# Redesigning a nanobody against a DUF4286 family protein

Our target is a DUF4286 family protein from an unclassified Dysgonomonas.

Here is the target sequence: MFIYNTTFHIDDDILDDGLVFLKKVYIPQALVSGELYEARLSFIHHQHEESGSSFSLQFRTQSVEDLNNWAQTDGFILQQKMVELFGNKMTGFNTLLEEIDFYK

And here is the starting nanobody, numbered sequentially along its chain: EVQLQESGGGLVQAGGSLRLSCAASGSISNVIMTGWYRQAPGKQREVVAVILDSDSAIYVDSVKGRFTISRDNAKNTVYLQMNSLKPEDTAVYYCNVDYLGDGFLTEWGKGTLVTVSS

A model of the two together, with the target as the first chain:
């Protein structure tokens, strides 16, 4: 089981627009192919004062192959749209997680 | 298939206003967003404004407060109201639509020229 995490940083002056894009465009479209599923959007609380806000967007995926297929298709287009709309005021850093164990 | 037809371009004095229209025809389902882009001579095409299926709008900084994107669902038409026009707004304006087919698909209009004279 893999978790595809993107940590987004969004500048203050486009925060509302950036969140609308994530909730109304990015997430719905990222789920369409079924290669990614179970989206979770979380606000990241920082320990230090900084400008802007950071968010974690996580999807489950079954394999690295599924993630790569998505990233080369829908993921690429969604990234291009984000750059077109927001430029460098909204940036993302990707991390692939593999669930080792689950404890309840 | 979606076909897009732009209208409303022309010559206008600086400080003036102009309203662009983008009428969509054909089958229009699963639209994600509709937008306006522009390309000035010798420059890359840039986004101006988009309107999402939720009616939320996103604007590039250079047009915020001057331009307004809106939609008339009864006419399948998206508008760009352009106020306080400046010579640097001179460009060919293109509309586009992003929609869901087998993946993320985009259609473009042919463009309409806007010239703002000083």
């Amino acid at each position: 089981m893999f978790i595809y995490n993107t940590t987004f940083h969004i500048d203050d002056d486009i925060l509302d627009d950036g969140l609308v894009f994530l909730k109304k465009v990015y997430i719905p479209q990222a789920l369409v192919s079924g290669e990614l599923y179970e989206a979770r959007l979380s606000f990241i609380h920082h320990q230090h004062e900084e400008s802007g806000s950071s968010f974690s967007l996580q999807f489950r995926t079954q394999s690295v192959e599924d993630l790569n297929n998505w990233a080369q298709t829908d993921g690429f287009i969604l990234q291009q749209k984000m750059v077109e709309l927001f430029g460098n005021k909204m940036t993302g850093f990707n991390t692939l997680l593999e669930e080792i164990d689950f404890y309840k | 298939e979606v076909q897009l037809q732009e209208s409303g371009g022309g010559l206008v004095q600086a400080g003036g206003s102009l309203r662009l229209s983008c009428a969509a025809s054909g089958s229009i389902s699963n639209v994600i967003m509709t937008g306006w882009y522009r390309q000035a001579p010798g420059k890359q095409r840039e986004v101006v404004a988009v309107i999402l299926d939720s009616d939320s709008a996103i604007y590039v900084d250079s047009v915020k407060g001057r331009f307004t994107i809106s939609r008339d669902n009864a006419k399948n038409t998206v508008y760009l109201q352009m106020n306080s026009l400046k010579p640097e707004d001179t460009a060919v304006y293109y509309c586009n639509v992003d929609y869901l087919g087998d993946g993320f698909l985009t259609e473009w209009g042919k463009g309409t020229l806007v010239t703002v004279s000083s």

Every structure and effect you will meet is computed rather than measured, and comes from comparing predicted interfaces.

## Round 1: D98Q

We begin with D98Q, in the binder's CDR3, and predicted affinity decreases sharply from our baseline, the starting design. D98 forms a salt bridge with K81, on a target helix. Glutamine stays polar but gives up the charge, and the variant cannot be placed reliably on the target. We can infer that a neutral amide is a poor substitute here, though that doesn't prove the position needs an acid.

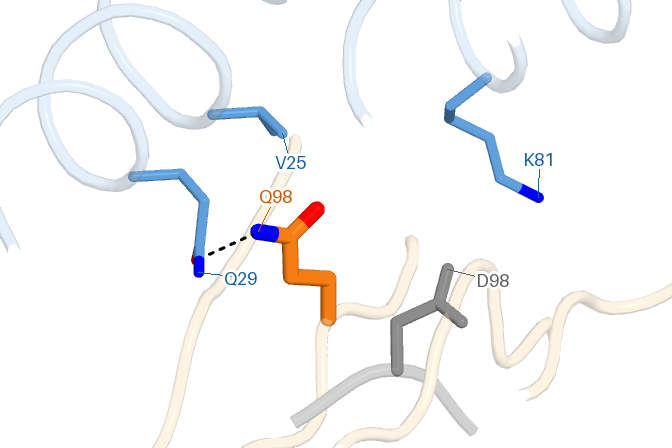
D98Q beside target V25, Q29 and K81, with the old side chain in gray, the new one in orange and the target's residues in blue. Dashes in these pictures mark polar contacts in a single prediction; some don't hold up in repeat predictions, and the text doesn't count them.

## Round 2: T106E

Carrying T106E, also in CDR3, the binder is essentially unchanged in predicted binding. Neither threonine nor glutamate keeps a lasting hold on the target. Other contacts shuffle: binder M33, Y37 and D102 come to rest against target L85, E84 and Q29, respectively, while binder I32, L52 and L100 let go of target Q29, V25 and V32. With no net gain, we keep the baseline.

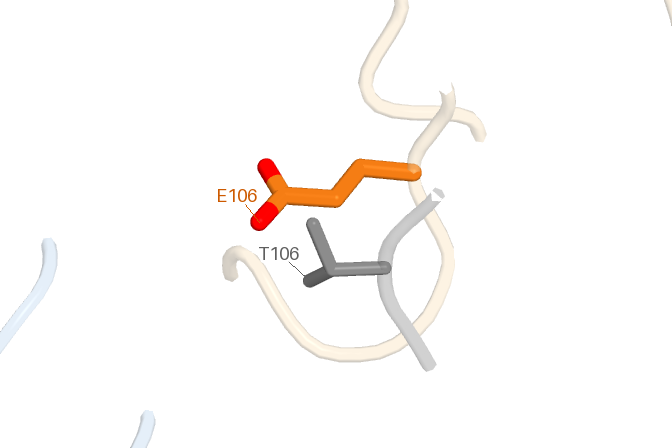
T106E, with no target residue near enough to be drawn.

## Round 3: S56T and L100I

Against the baseline, the variant with S56T in CDR2 and L100I in CDR3 roughly ties on predicted affinity. Binder S56 only grazes target V20, whereas threonine, with its extra methyl group, sits against V20 and hydrogen-bonds to target K24. Meanwhile, isoleucine at 100 trades the leucine's contact with target V32 for one with Q29. These conservative changes seem tolerated together, but neither is carried forward.

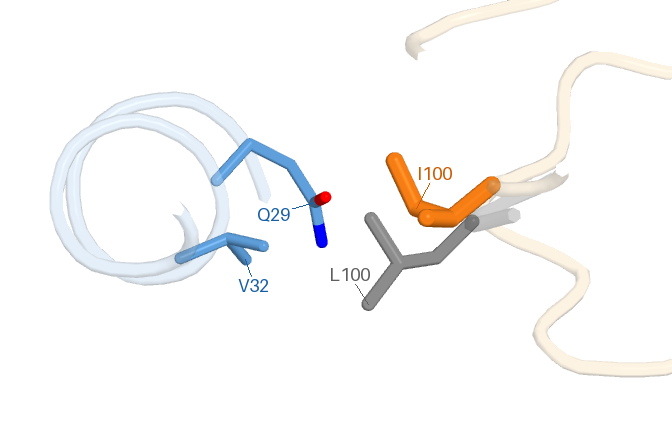
L100I with target Q29 and V32.

## Round 4: S56M and I58Y

For the variant with S56M and I58Y, both in CDR2, predicted affinity declines steeply. Binder S56 has just that light touch on target V20, but I58 lies against target D17, L85 and F86, a partly hydrophobic patch that suits isoleucine. Both replacements are larger, and the binding geometry becomes uncertain. Crowding is plausible, but we can't tell which substitution is responsible.

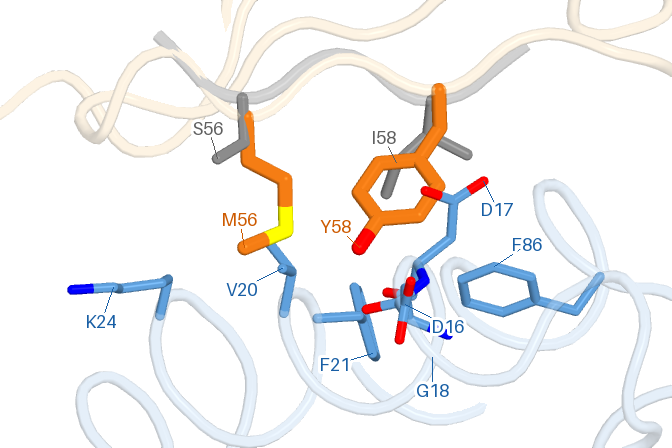
S56M and I58Y, laid onto the earlier design's pose, near target D17, V20, F21, K24 and F86.

## Round 5: M33E

In the M33E variant, altered in CDR1, the predicted bond with the target is far weaker than in the baseline. Binder M33 lies against target K81. You might expect glutamate to welcome a lysine, yet no trustworthy complex emerges. Remember that lysine has a long hydrocarbon stem beneath its charged tip. Methionine may be covering that stem, a job a carboxylate does poorly.

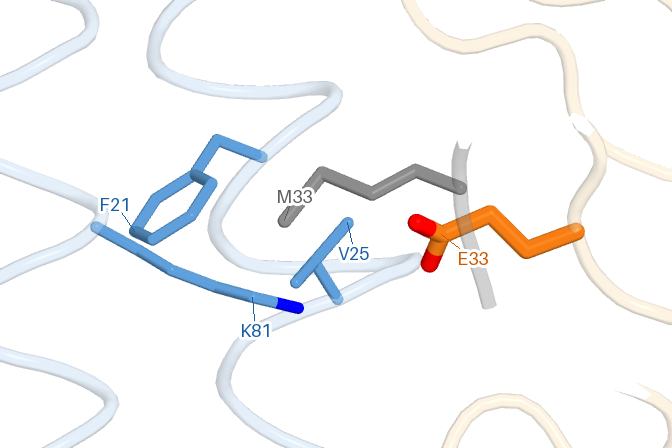
M33E with target F21, V25 and K81.

## Round 6: L52N

With L52N, in CDR2, predicted affinity decreases dramatically. The leucine nestles against K24 and V25 on a target helix, and with asparagine the model can't settle on a placement. The two side chains are similar in size, so the likelier explanation is polarity: an amide is a poor partner for a valine and a lysine's stem.

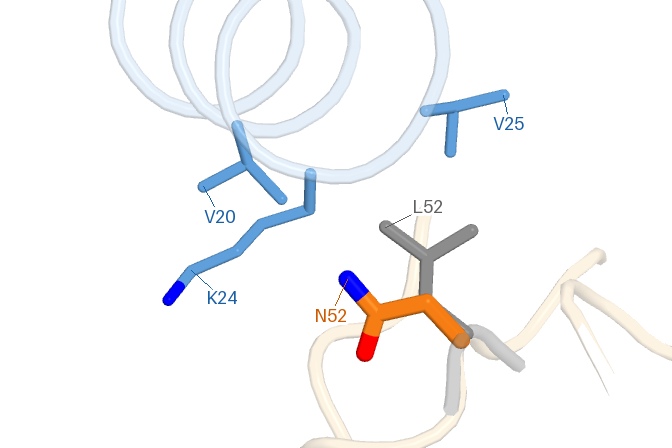
L52N, superimposed on the earlier design's pose, beside target V20, K24 and V25.

## Round 7: V50W and G103Y

Carrying V50W in CDR2 and G103Y in CDR3, the binder is predicted to be impaired in binding. Binder V50 makes a compact hydrophobic contact with target L85, while G103 has no regular partner. We have no dependable view of the new contacts. Tryptophan may overfill the valine's space, or tyrosine may restrict a loop that glycine leaves flexible.

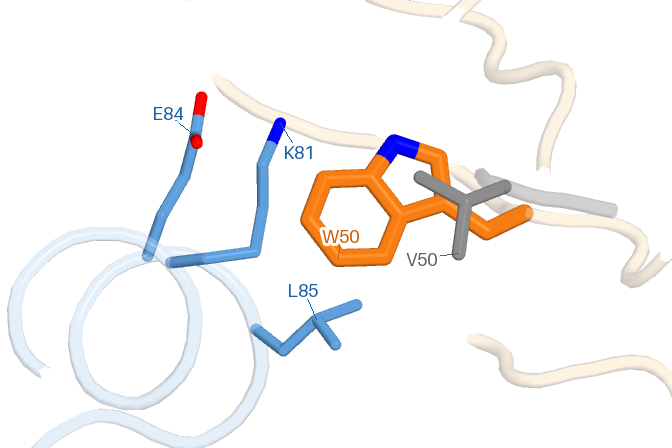
V50W with target K81, E84 and L85.

## Round 8: M33F and L100F

Against the baseline, the variant with M33F and L100F loses on predicted affinity. Binder M33 rests on target K81, and binder L100 on target V32. Phenylalanine keeps both positions hydrophobic, yet the variant's placement is doubtful. Perhaps a rigid ring fits less well than an aliphatic chain at one or both sites.

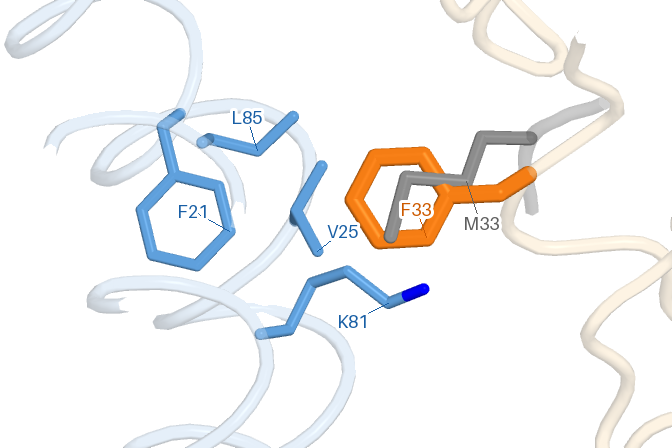
M33F with target F21, V25, K81 and L85.

## Round 9: M33V

For the M33V variant, predicted affinity declines. Valine is hydrophobic too, but short and branched, and it may not reach target K81 as methionine does. Again the complex is too uncertain to inspect. Taken with glutamate and phenylalanine, this suggests that binder position 33 prefers a side chain that is long, flexible and nonpolar all at once.

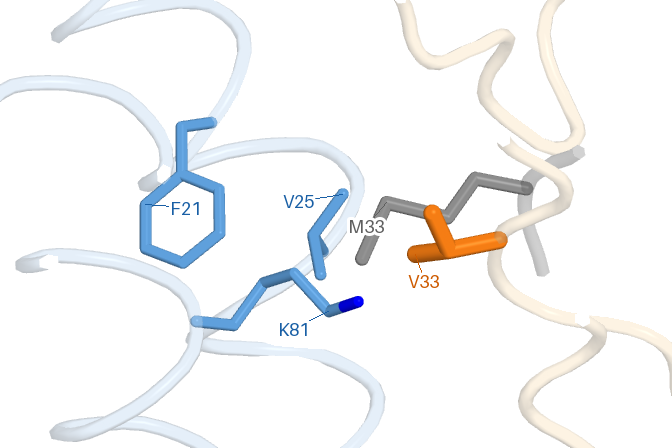
M33V with target F21, V25 and K81.

## Round 10: I32T and L52D

In the variant with I32T in CDR1 and L52D in CDR2, the modelled bond with the target is much weaker than in the baseline. Binder I32 leans on target Q29, and L52 on target K24 and V25. Both become more polar, and no clear binding arrangement survives. We can't separate them, but the result echoes L52N: even with a lysine nearby, position 52 seems to want a hydrophobic residue.

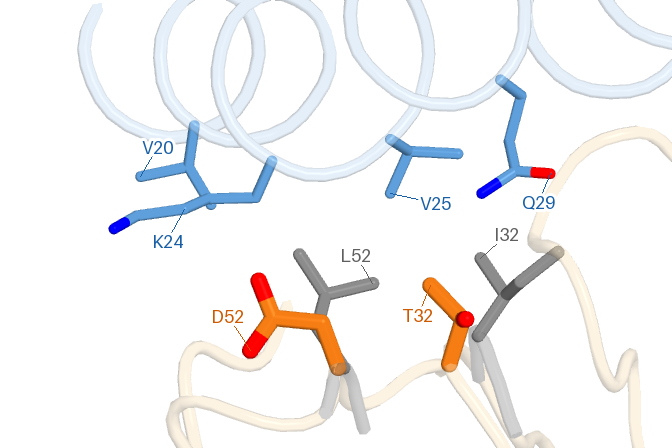
I32T and L52D, overlaid on the earlier design's pose, with target V20, K24, V25 and Q29.

## Round 11: M33E and S54D

With M33E and, in CDR2, S54D, predicted affinity decreases sharply. Binder M33 lies along target K81 and S54 brushes target K24, so each new acid has a lysine close by. Even so, the variant finds no convincing fit. M33E alone already causes a large predicted loss, so all we learn about S54D is that it doesn't rescue it.

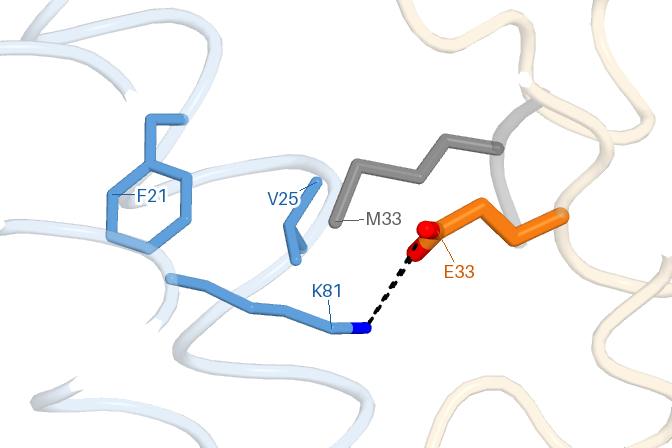
M33E near target F21, V25 and K81.

## Round 12: D98R

Carrying D98R, the binder is severely impaired in predicted binding. We replace the aspartate that pairs with target K81 by a long, positively charged side chain. Repulsion from that lysine is the natural inference, though the modelled complex is too unsure to confirm it. Our baseline is still the starting design.

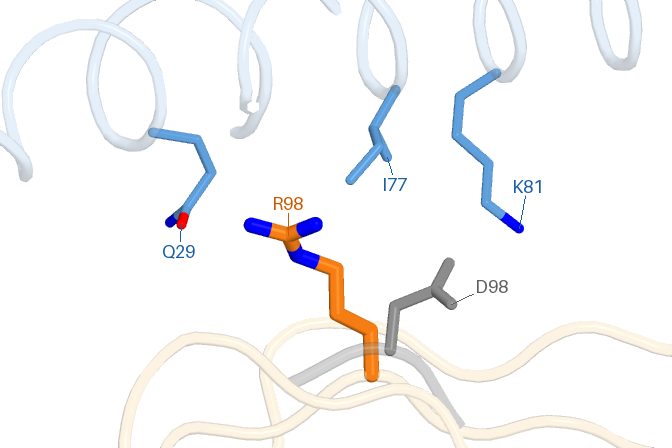
D98R, laid onto the earlier design's pose, with target Q29, I77 and K81.

## Round 13: F104A

Against the baseline, the F104A variant wins on predicted affinity. This CDR3 phenylalanine presses against target I77 and K81, and alanine keeps only I77. Elsewhere, binder Y37 now rests against target E84, and binder I32 leaves target Q29. Those contacts don't readily explain a gain, but removing the ring may let the loop settle more comfortably against the helix. F104A enters the baseline.

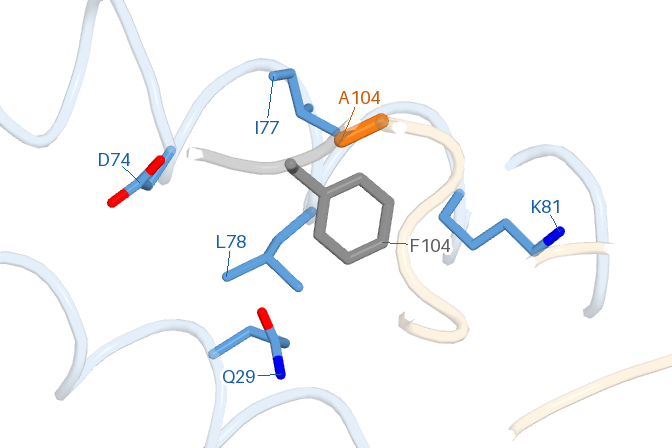
F104A with target Q29, D74, I77, L78 and K81.

## Round 14: D98M

For the D98M variant, predicted affinity improves. The salt bridge to target K81 goes, and methionine instead stretches across target V25, Q29 and K81. Binder N96 also gains a hydrogen bond to target K81, while binder V47 and L100 reach target E84 and P28, respectively.

So the salt bridge is dispensable, at least here. Nonpolar contact probably repays its loss in a way the more polar glutamine and arginine cannot, although those two were tried with F104 still in place. We carry D98M forward.

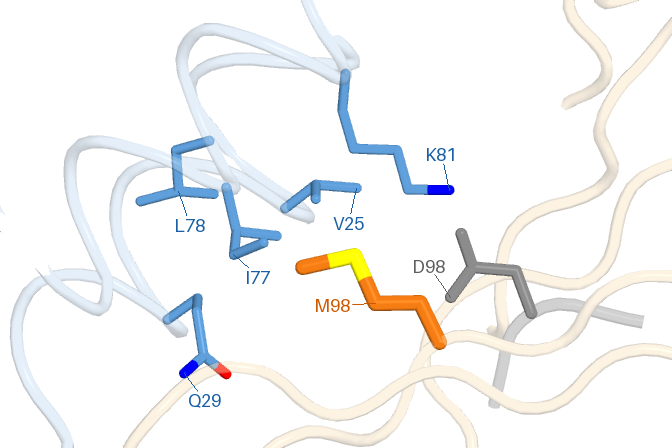
D98M with target V25, Q29, I77, L78 and K81.

## Round 15: G101S and T106E

In the variant with G101S and T106E, both in CDR3, the predicted bond with the target is far stronger than in the baseline. Binder position 101 hydrogen-bonds to target Q29 through its backbone, both before and after. At 106, the threonine's glancing contact with target K81 becomes a salt bridge from glutamate. Binder N96 loses its hydrogen bond to that lysine, and M98 slips off target V25.

Recall that T106E made no predicted difference in round 2. Perhaps the acid matters more now that binder D98 no longer partners the lysine, but this pair alone can't assign the credit. Both substitutions join the baseline.

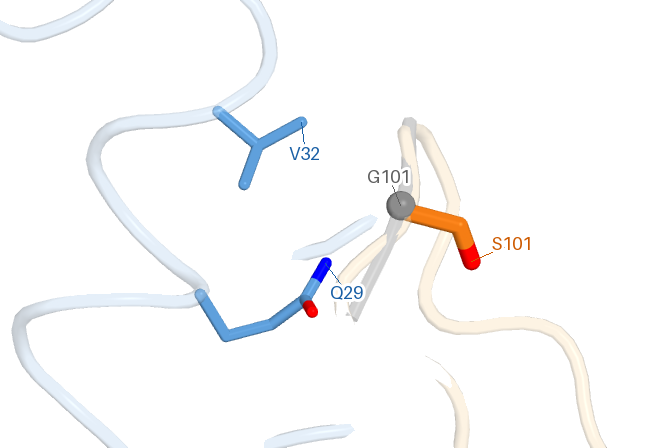
G101S with target Q29 and V32.

## Round 16: S101G

With S101G, which restores the glycine and leaves binder E106 in place, predicted affinity decreases. The backbone hydrogen bond to target Q29 persists, and binder M98 even regains target V25, so the contacts don't account for the drop. This does isolate the serine as a contributor, possibly because it makes the loop less floppy. We keep S101.

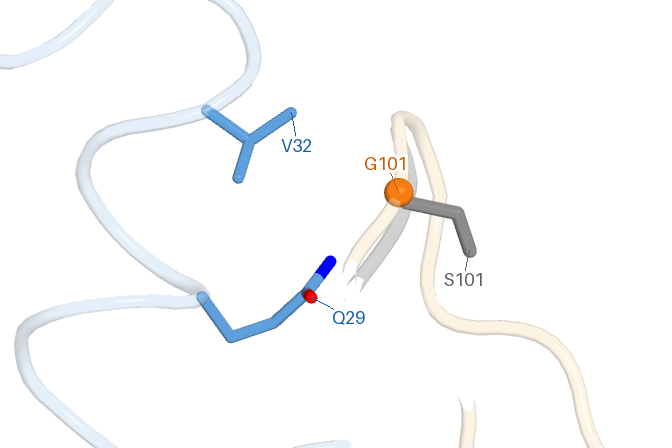
S101G with target Q29 and V32.

## Round 17: Y99P and A104E

Carrying Y99P and A104E, both in CDR3, the binder is impaired in predicted binding. Position 99 only skims target Q29, as tyrosine or as proline. In the current baseline, binder A104 tucks against target Q29 and I77 and hydrogen-bonds through its backbone to target D74. Glutamate holds none of these, and binder G103 loses its own backbone bond to D74, although M98 gains contact with target Q29.

The new acid may be repelled by the target's aspartate, or proline may reshape the loop. We keep neither.

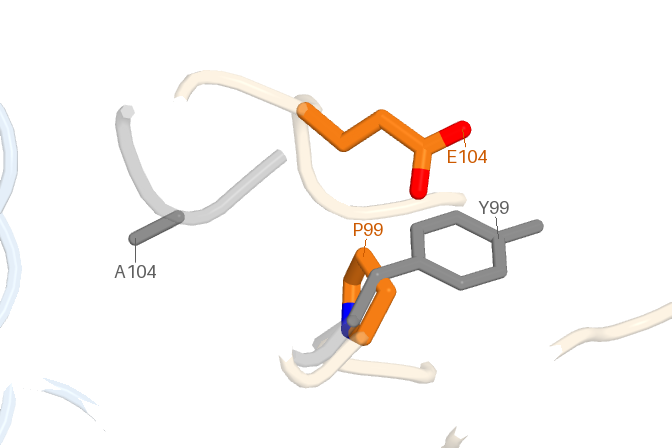
Y99P and A104E, with the old binder laid onto the new pose and no target residue close enough to be drawn.

## Round 18: N96W

Against the baseline, the N96W variant about ties on predicted affinity. Binder N96, at the base of CDR3, hardly reaches target K81, while tryptophan lies against it. Binder M33 and Y37 also add contacts with target V25 and E84, respectively. There seems to be room for the ring, but extra contact brings no clear benefit, and the baseline stands.

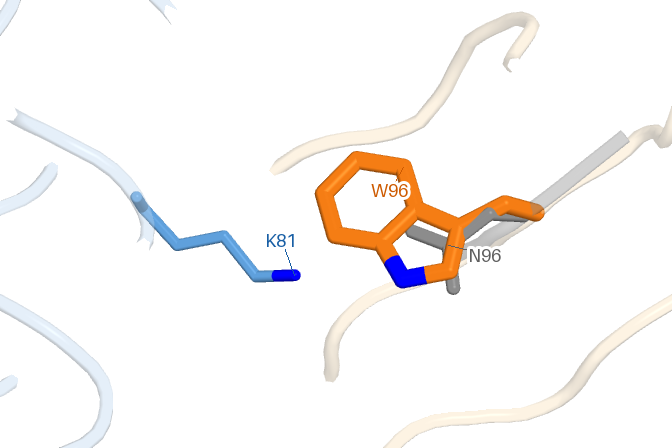
N96W with target K81.

## What this target wants from a binder

Our best design comes from round 15 and carries D98M, G101S, F104A and T106E, all in CDR3. It is predicted to bind far better than the start, with a confidently modelled interface.

Here is its sequence: EVQLQESGGGLVQAGGSLRLSCAASGSISNVIMTGWYRQAPGKQREVVAVILDSDSAIYVDSVKGRFTISRDNAKNTVYLQMNSLKPEDTAVYYCNVMYLSDGALEEWGKGTLVTVSS

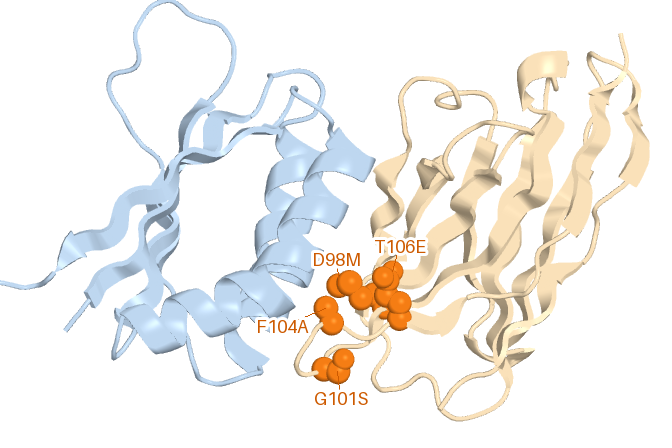
The whole final complex, with the target in pale blue, the binder in pale orange and the side chains that differ from the start as orange spheres.

So what do the predictions favor on this mostly helical surface? Start with target K81. They favor flexible, nonpolar methionines against it at binder positions 33 and 98, with a hydrogen bond from binder Y37 and a salt bridge from E106, whose separate contribution is less certain.

Next, they favor keeping the binder's aliphatic contacts: L52 on target V25, V47 and V50 on target L85, I58 on target D17 and F86, and L100 on target P28 and V32. Of these, position 52 has the clearest evidence, since the others were changed only in pairs or not at all. Binder D61 also forms an untested salt bridge with target K89, though it lies near the like-charged target D13.

In CDR3, the predictions favor serine over glycine at 101 and a small alanine at 104. That loop offers backbone hydrogen bonds from S101 to target Q29, and from G103 and A104 to target D74.

Finally, they argue against polar residues at binder position 52, glutamate or valine at 33, and glutamine or arginine at 98. More tentatively, because the evidence comes from paired substitutions, they discourage aromatic rings at 33, 50, 58, 100 and 103, proline at 99 and an acid at 104. And when you see a lysine on this target, consider its stem before you reach for an opposite charge.